Substitutions in a nanobody against 5-hydroxyisourate hydrolase

The starting design is a 119-residue nanobody that sits across several strands and neighbouring loops of 5-hydroxyisourate hydrolase from Agaricales. Every structure and outcome here is a model's prediction, and none comes from an experiment.

Target sequence: MAKSPITCHVLDASLGKPAEGVEIQLQEFKPVQTAETSFKFDPLARGKTNTDGRCNDLLPPRGSEEAKAHNAELAPGTYKMIFRTKEYFDQTQRESFYPWVEISFTIEDATQHYHIPLLISPYSYTTYRGS

Starting nanobody: EVQLVESGGGLVQAGGSLRLSCAASGFTVSDHLMGWYRQAPGKQRVVVASITPGGTIEYANSVKGRFTISRDNAKNTVYLQMNSLKPEDTAVYYCARAYLKDEDLGISWGQGTQVTVSS

Here is the predicted structure of the unmutated complex.
Amino acid sequence: MAKSPITCHVLDASLGKPAEGVEIQLQEFKPVQTAETSFKFDPLARGKTNTDGRCNDLLPPRGSEEAKAHNAELAPGTYKMIFRTKEYFDQTQRESFYPWVEISFTIEDATQHYHIPLLISPYSYTTYRGS
Amino acid sequence: EVQLVESGGGLVQAGGSLRLSCAASGFTVSDHLMGWYRQAPGKQRVVVASITPGGTIEYANSVKGRFTISRDNAKNTVYLQMNSLKPEDTAVYYCARAYLKDEDLGISWGQGTQVTVSS
């Protein structure tokens, strides 16, 4: 069963259940090497969490024809995953503090699978690196 | 196997106190986000207190100043001290652990313990 090499899972910790319908953006860090150093994160993928709070289809499976045809093979580098949590809480008319949640991570071994878990509440969030 | 066993619930008059205990086995409580949730009749289950592995504690606004979450790592147990109880605190209280296993974020639940606050 082929999955995106980068996946995520979101739980609503204030309700103790999966967070369905959270919009996800994945971006790739692009350092700009000039005298006035700057950097940017380029869009790479978009998705939405399903009924289990998961997004498993952000990128095409590693080695697939879709990955090769679109230059979407995972590479070593720095990435950022953006979770549109404010809109999620707005759907149930809950006030929340964060406009969105961003988690940056570095990939050194692009042959491995990377999973980003996120526990959200209106005024806090928690993530950790799974095995 | 993971087990969470709550105890300490009961009937108490308004203004009284109760201390709930959650004895955990199959995992170490200090490695996980632990929480107390409650479900009043006809209502959705919601968190009232939580404690992170690093010791950061959060409370629902409705219980701040009255409830205290704590843990005893030697006994692998999490507590909820409930003071100044009100009738609106009446609910089934659940101990919970957040976990990650095989890319599954989930919550392990105890069986629940009834707290009833009479006027």

Residues are numbered sequentially along each chain, not by an antibody scheme. The binder's framework residues Y37, Q44, V47 and W109 meet the target stretch from A13 to G16, and E58 in CDR2 hydrogen-bonds to target S124. In CDR3, A98, L100 and L105 cover a largely hydrophobic target patch that includes L11, P117, L119 and Y128, while E103 and D104 face a polar area around target K3 and R54.

Each round makes substitutions in the best binder so far, called the reference, and is compared with it. The starting design is the first reference.

1. Does the T56S+L105P variant enhance binding to the target? No, it is predicted to reduce binding. T56 has no steady contact, but L105 nestles among target H9, V10, L11, P117 and L118 and makes a backbone hydrogen bond to H9. Proline lacks both leucine's reach and a backbone NH, which may explain the loss, although the variant cannot be placed reliably and the substitutions are not separated.

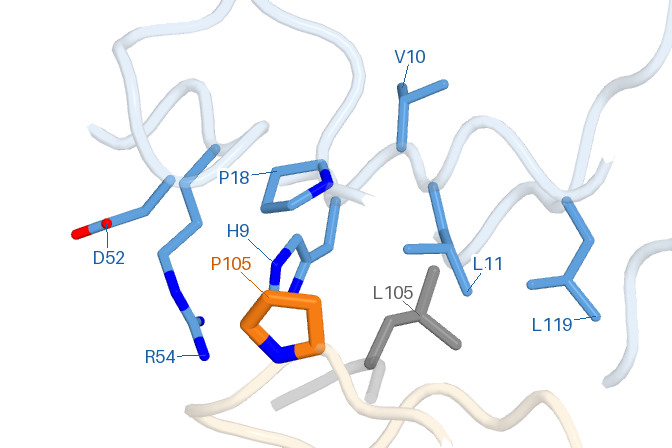
L105P near target H9, V10 and L11, with the old side chain gray, the new one orange and target residues blue. Only one of the repeated predictions is pictured each time, with dashes for its possible hydrogen bonds; a bond that most other predictions lack is treated as absent in the text.

2. What is the verdict on L33S+E103M? Strongly detrimental, by prediction. L33 only grazes target L119, whereas E103 forms a salt bridge with target K3, a hydrogen bond to H113 and backbone hydrogen bonds to H9, R54 and H115. Methionine cannot supply the charge, and serine removes hydrophobic bulk. No dependable pose emerges, and both may contribute.

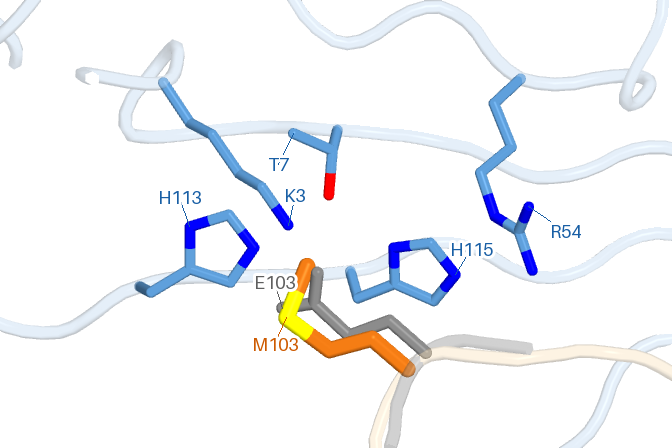
E103M beside target K3, R54, H113 and H115.

3. Should E103L+I107Q be considered a gain-of-binding variant? No, it is expected to lose binding heavily. Leucine removes the carboxylate that pairs with target K3, and glutamine puts a polar group where I107 rests against target G16. Either could be costly, but the variant's position on the target is uncertain.

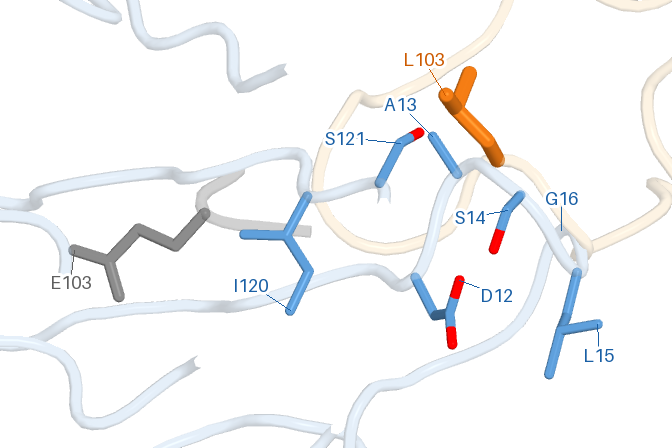
The E103L variant laid onto the earlier pose, with target D12 to G16, I120 and S121.

4. Does L100I+G106Y improve binding? No, modelled binding falls. L100 lies against target P117, Y128 and G130, and G106 just brushes target L11. Isoleucine moves the side-chain branch next to the backbone, while tyrosine adds a large ring at a flexible point of CDR3. The loop may fit less well, though there is no trustworthy pose to confirm it.

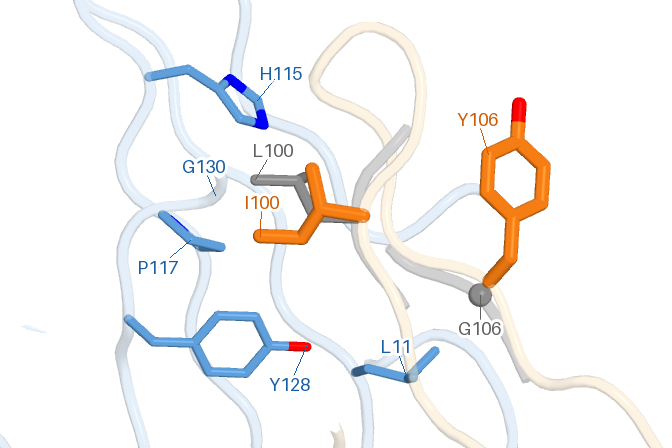
L100I+G106Y with target L11, P117, Y128 and G130.

5. What is the verdict on E103M alone? Detrimental in the prediction. The model cannot settle on a placement, but here the loss belongs to a single position. Methionine has roughly glutamate's length without its charge, so this reference probably depends on the carboxylate's links to target K3 and H113.

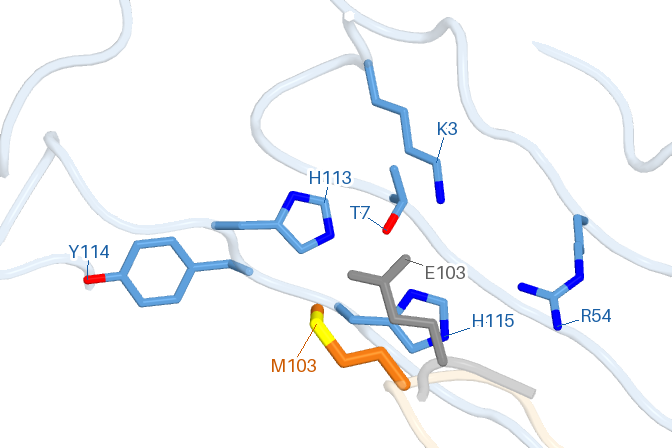
E103M laid onto the earlier pose, near target K3, R54, H113 and H115.

6. Does E103S+D104Y count as a gain of binding? No, the computed loss is large. In the reference, E103 and D104 form salt bridges with target K3 and R54 respectively. The variant has neither acid and finds no convincing pose. Along with the other E103 replacements, this suggests that the basic part of the site favors negative charge on CDR3.

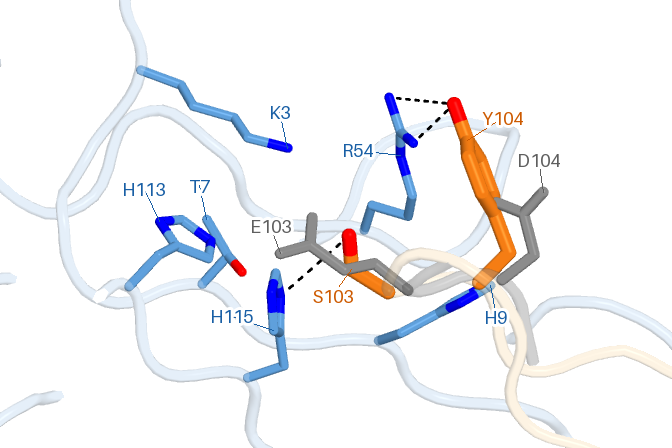
E103S+D104Y with target K3, H9, R54 and H115.

7. Does L105I enhance binding? No, it sharply reduces predicted binding. Isoleucine matches leucine in size and hydrophobicity, so shape is the likely issue. Branching beside the backbone may disturb the fit against target H9, L11 and P117, or the backbone bond to H9. As with proline here, the new contacts cannot be read with confidence.

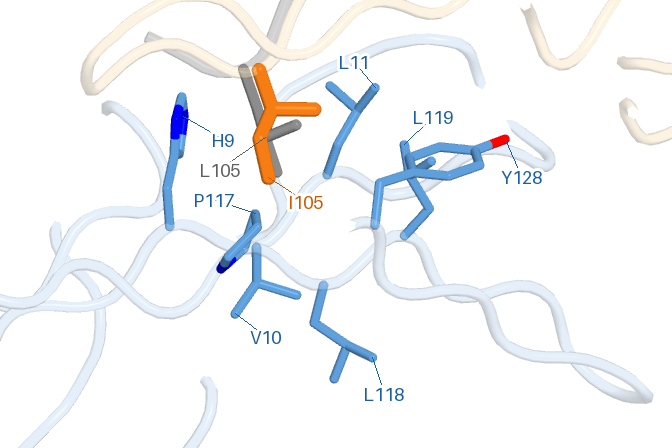
L105I among target H9, V10, L11, P117 and L118.

8. How does E58A+L100I fare? It is predicted to be detrimental. Alanine cannot keep the hydrogen bond from E58 to target S124, and isoleucine reshapes the side chain facing target P117 and Y128. The pose is unresolved, and the loss cannot be divided between them. The starting design remains the reference.

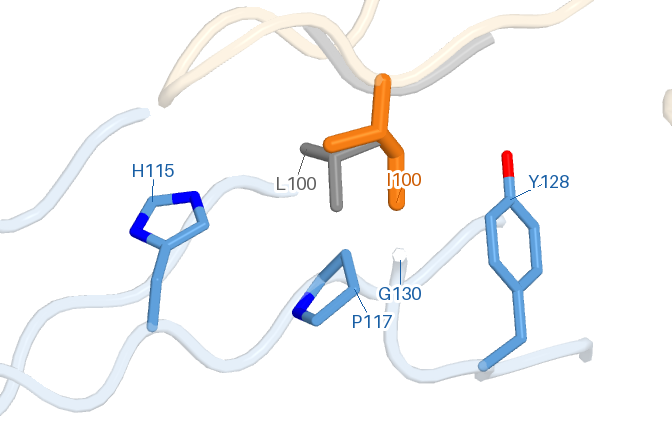
L100I near target H115, P117, Y128 and G130.

9. Should A98F+Y99G be considered a gain-of-binding variant? Yes, it is predicted to gain binding, and it becomes the reference. A98 contacts target L119, while the F98 ring also reaches L11 and A13. Y99 only skims target Y128, and G99 lies lightly by H9 and L11. The pose shifts: binder L33 settles against L119, Y37 against A13, and L100 gains a backbone hydrogen bond to H115. Binder E103 gives up its bonds to K3, H113 and H115. The ring plausibly covers more hydrophobic surface while glycine lets the loop adjust, but neither is tested alone.

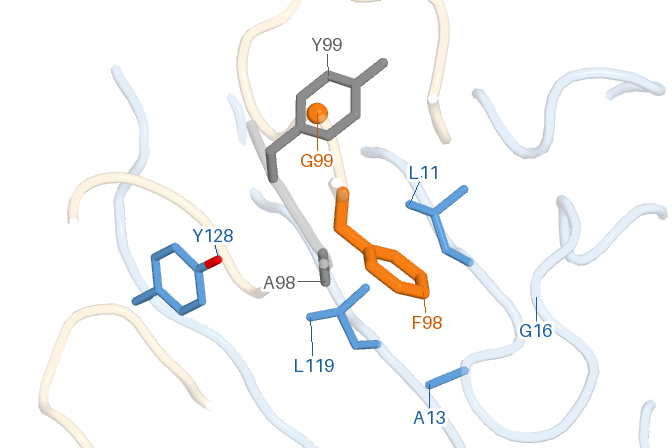
A98F+Y99G with target L11, A13, L119 and Y128.

10. Does L33F+D104E strengthen binding? Yes, computed binding improves, and both substitutions carry forward. F33 keeps leucine's contact with target L119 and adds A13. E104 makes the same backbone hydrogen bond to target R54 as D104, while binder L100 loses its bond to H115. Broader hydrophobic contact is a reasonable explanation, though the credit belongs to the pair.

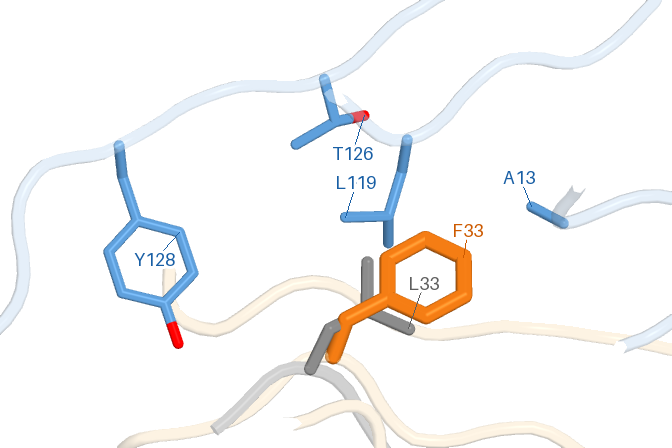
L33F beside target A13, L119, T126 and Y128.

11. What is the verdict on F98W+L100V? Severely detrimental, according to the model. F98 fits against target L11, A13 and L119, and L100 against P117, L119 and Y128. Tryptophan may be too bulky, or valine may give up useful contact. With no credible pose, this round alone cannot distinguish the two.

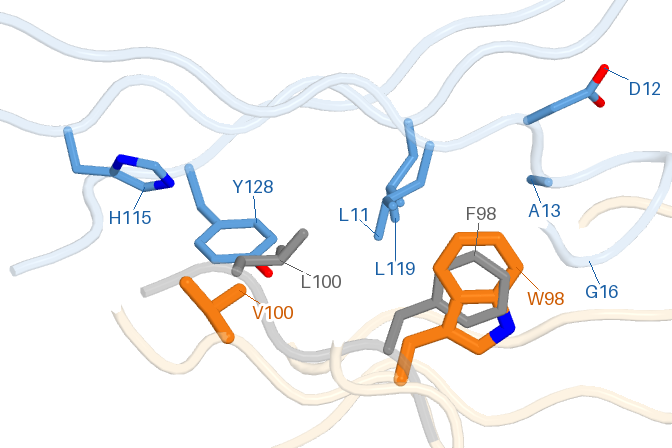
F98W+L100V with target L11, A13, L119 and Y128.

12. Is L100V by itself a gain-of-binding variant? Yes, it gains predicted binding and becomes the reference. Valine lets go of target L119 but holds P117 and Y128. New backbone hydrogen bonds join binder F33 to target Y128 and binder G99 to target H9, so the benefit may come from how the neighbouring backbone settles. This also points to tryptophan as the likely problem in round 11.

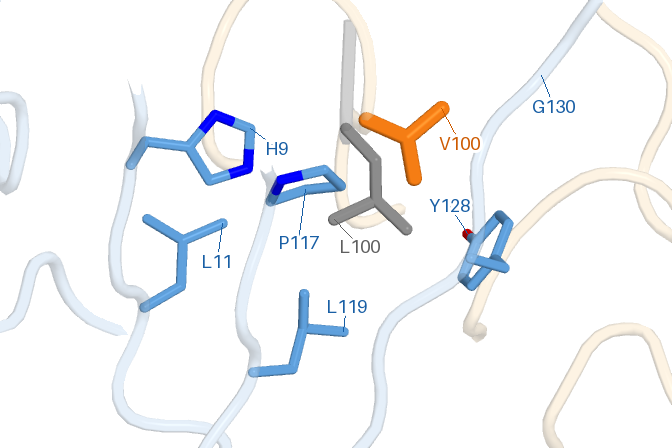
L100V near target H9, P117, L119 and Y128.

13. Does V100M enhance binding? No, modelled binding is about the same, and the reference keeps valine. Methionine touches target P117 and Y128 just as valine does. Since a longer, flexible side chain serves about equally well, small size alone is unlikely to explain valine's advantage over leucine.

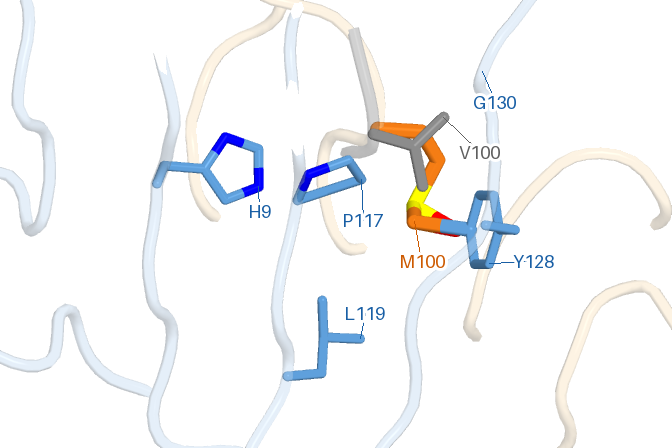
V100M with target P117, L119, Y128 and G130.

14. What is the verdict on G99Y+K101E? The prediction is strongly detrimental. Y99 loses glycine's backbone hydrogen bond to target H9 and scarcely reaches Y128, while E101 keeps none of lysine's faint contacts. The pose shifts, and binder F33 loses its bond to Y128, P53 its contact with Y128, and Y37 its contact with L15. A new salt bridge from E104 to target R54 and links from L105 to H9 do not compensate. Glycine may permit a loop shape that tyrosine resists, but the charge reversal could also matter.

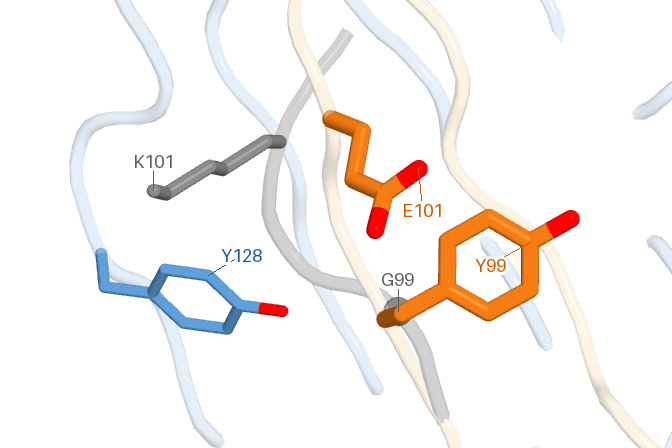
G99Y+K101E near target Y128, with the old binder laid onto the new pose.

15. Should E58L be considered a gain-of-binding variant? No, predicted binding drops steeply. Leucine stays near target S124 but cannot replace glutamate's hydrogen bond to it. Binder F33 and G99 also lose their backbone bonds and P53 leaves target Y128, although L105 gains contact with H9. The polar link from CDR2 seems to help hold the wider interface in register.

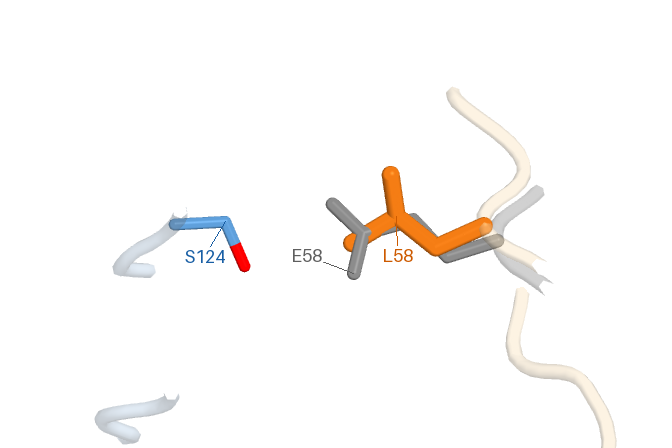
E58L beside target S124.

16. Does F98A+E104D improve binding? No, it is expected to weaken binding greatly. Alanine trades the ring's fit against target L11, A13 and L119 for glancing contact with L11 and Y128, and D104 loses the backbone bond to R54. The backbone bonds of binder F33 and G99 go too, as does the salt bridge from binder D102 to target K3. An uncovered hydrophobic patch is a plausible cause, but E104D may share responsibility.

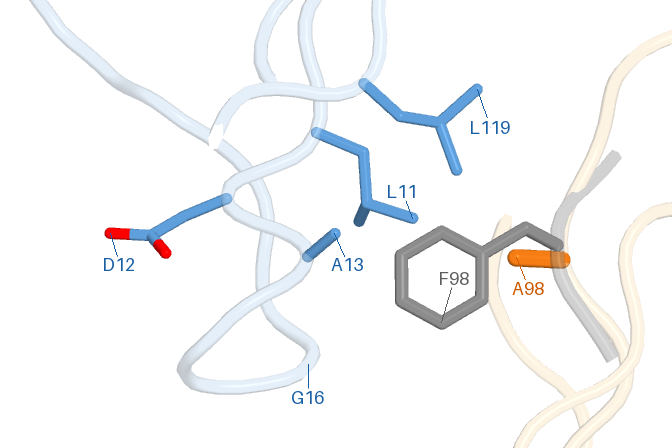
F98A with target L11, A13, G16 and L119.

17. How does V100I+K101D fare? It is computed to be detrimental. Isoleucine keeps target Y128 but exchanges P117 for G130. D101, like lysine, only brushes target H9, R54 and H115, and it no longer reaches S131. These modest changes do not clearly explain the decline.

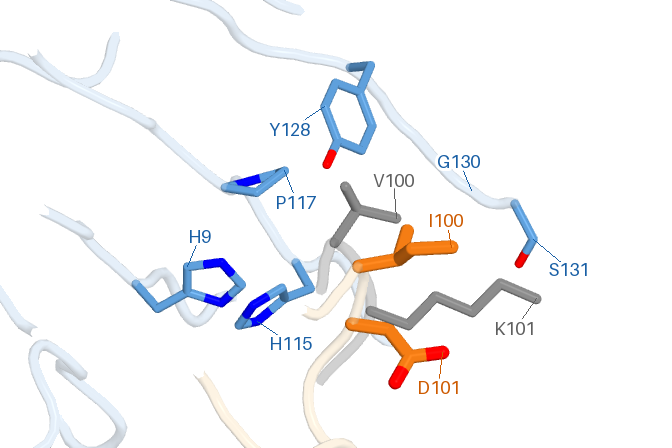
V100I+K101D near target P117, Y128, G130 and S131.

18. Does V100L+K101E count as a gain of binding? No, it loses binding in the model, and the reference stands. Leucine adds target L11 and L119 and a backbone bond to H115, while E101 meets G130 and hydrogen-bonds to S131. The backbone bond from binder G99 to target H9 disappears, which may matter, but the otherwise richer contacts do not account for the result.

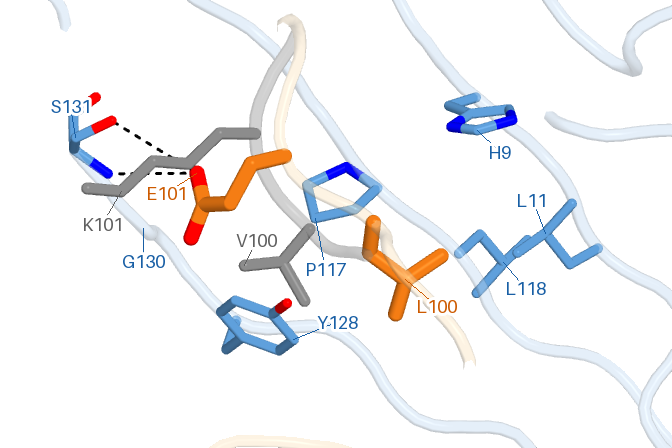
V100L+K101E with target H9, L11, P117, Y128, G130 and S131.

The best design of the series is the one from round 12. It carries L33F+A98F+Y99G+L100V+D104E, has a confidently modelled interface, and is predicted to bind far better than the start.

Final nanobody: EVQLVESGGGLVQAGGSLRLSCAASGFTVSDHFMGWYRQAPGKQRVVVASITPGGTIEYANSVKGRFTISRDNAKNTVYLQMNSLKPEDTAVYYCARFGVKDEELGISWGQGTQVTVSS

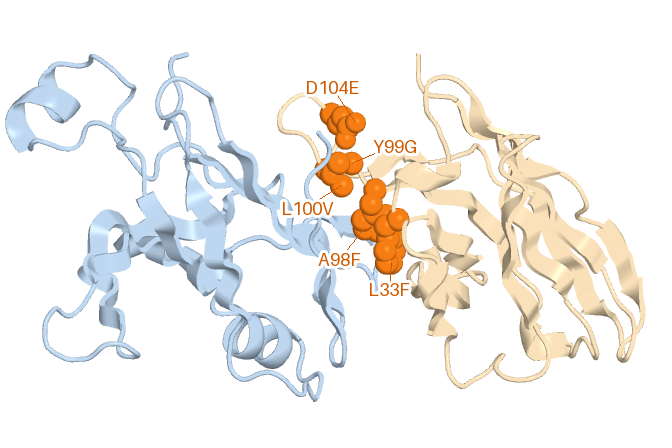
The whole final complex, with the target pale blue, the binder pale orange and the side chains that differ from the start as orange spheres.

What does this target want from a binder? The predictions favor well-fitted hydrophobic cover for target L11, A13 and L119, supplied by phenylalanines at binder positions 33 and 98, with glycine at 99 bonding through its backbone to target H9. Each of these arrives with a second substitution, so their individual shares are uncertain. At binder position 100, valine or methionine suits target P117 and Y128.

Around that core, the predictions favor glutamate at binder position 58 for target S124, and an acidic CDR3 side chain facing target K3 and R54. E103 and D104 fill that role in the starting pose. In the final one D102 does, with E104 bonding to R54 through its backbone. Binder Y37, V47, I107 and W109 hold the target stretch around A13 to G16, and P53 rests on target Y128.

The clearest things to avoid are leucine at 58 and, in the starting pose, isoleucine at 105 or loss of the acid at 103. Paired substitutions also argue, less directly, against tryptophan or alanine at 98, tyrosine at 99, isoleucine at 100, an acid at 101 and proline at 105. Added contacts alone do not ensure better predicted binding, and the favored arrangement keeps the binder's backbone bonded to both target H9 and Y128.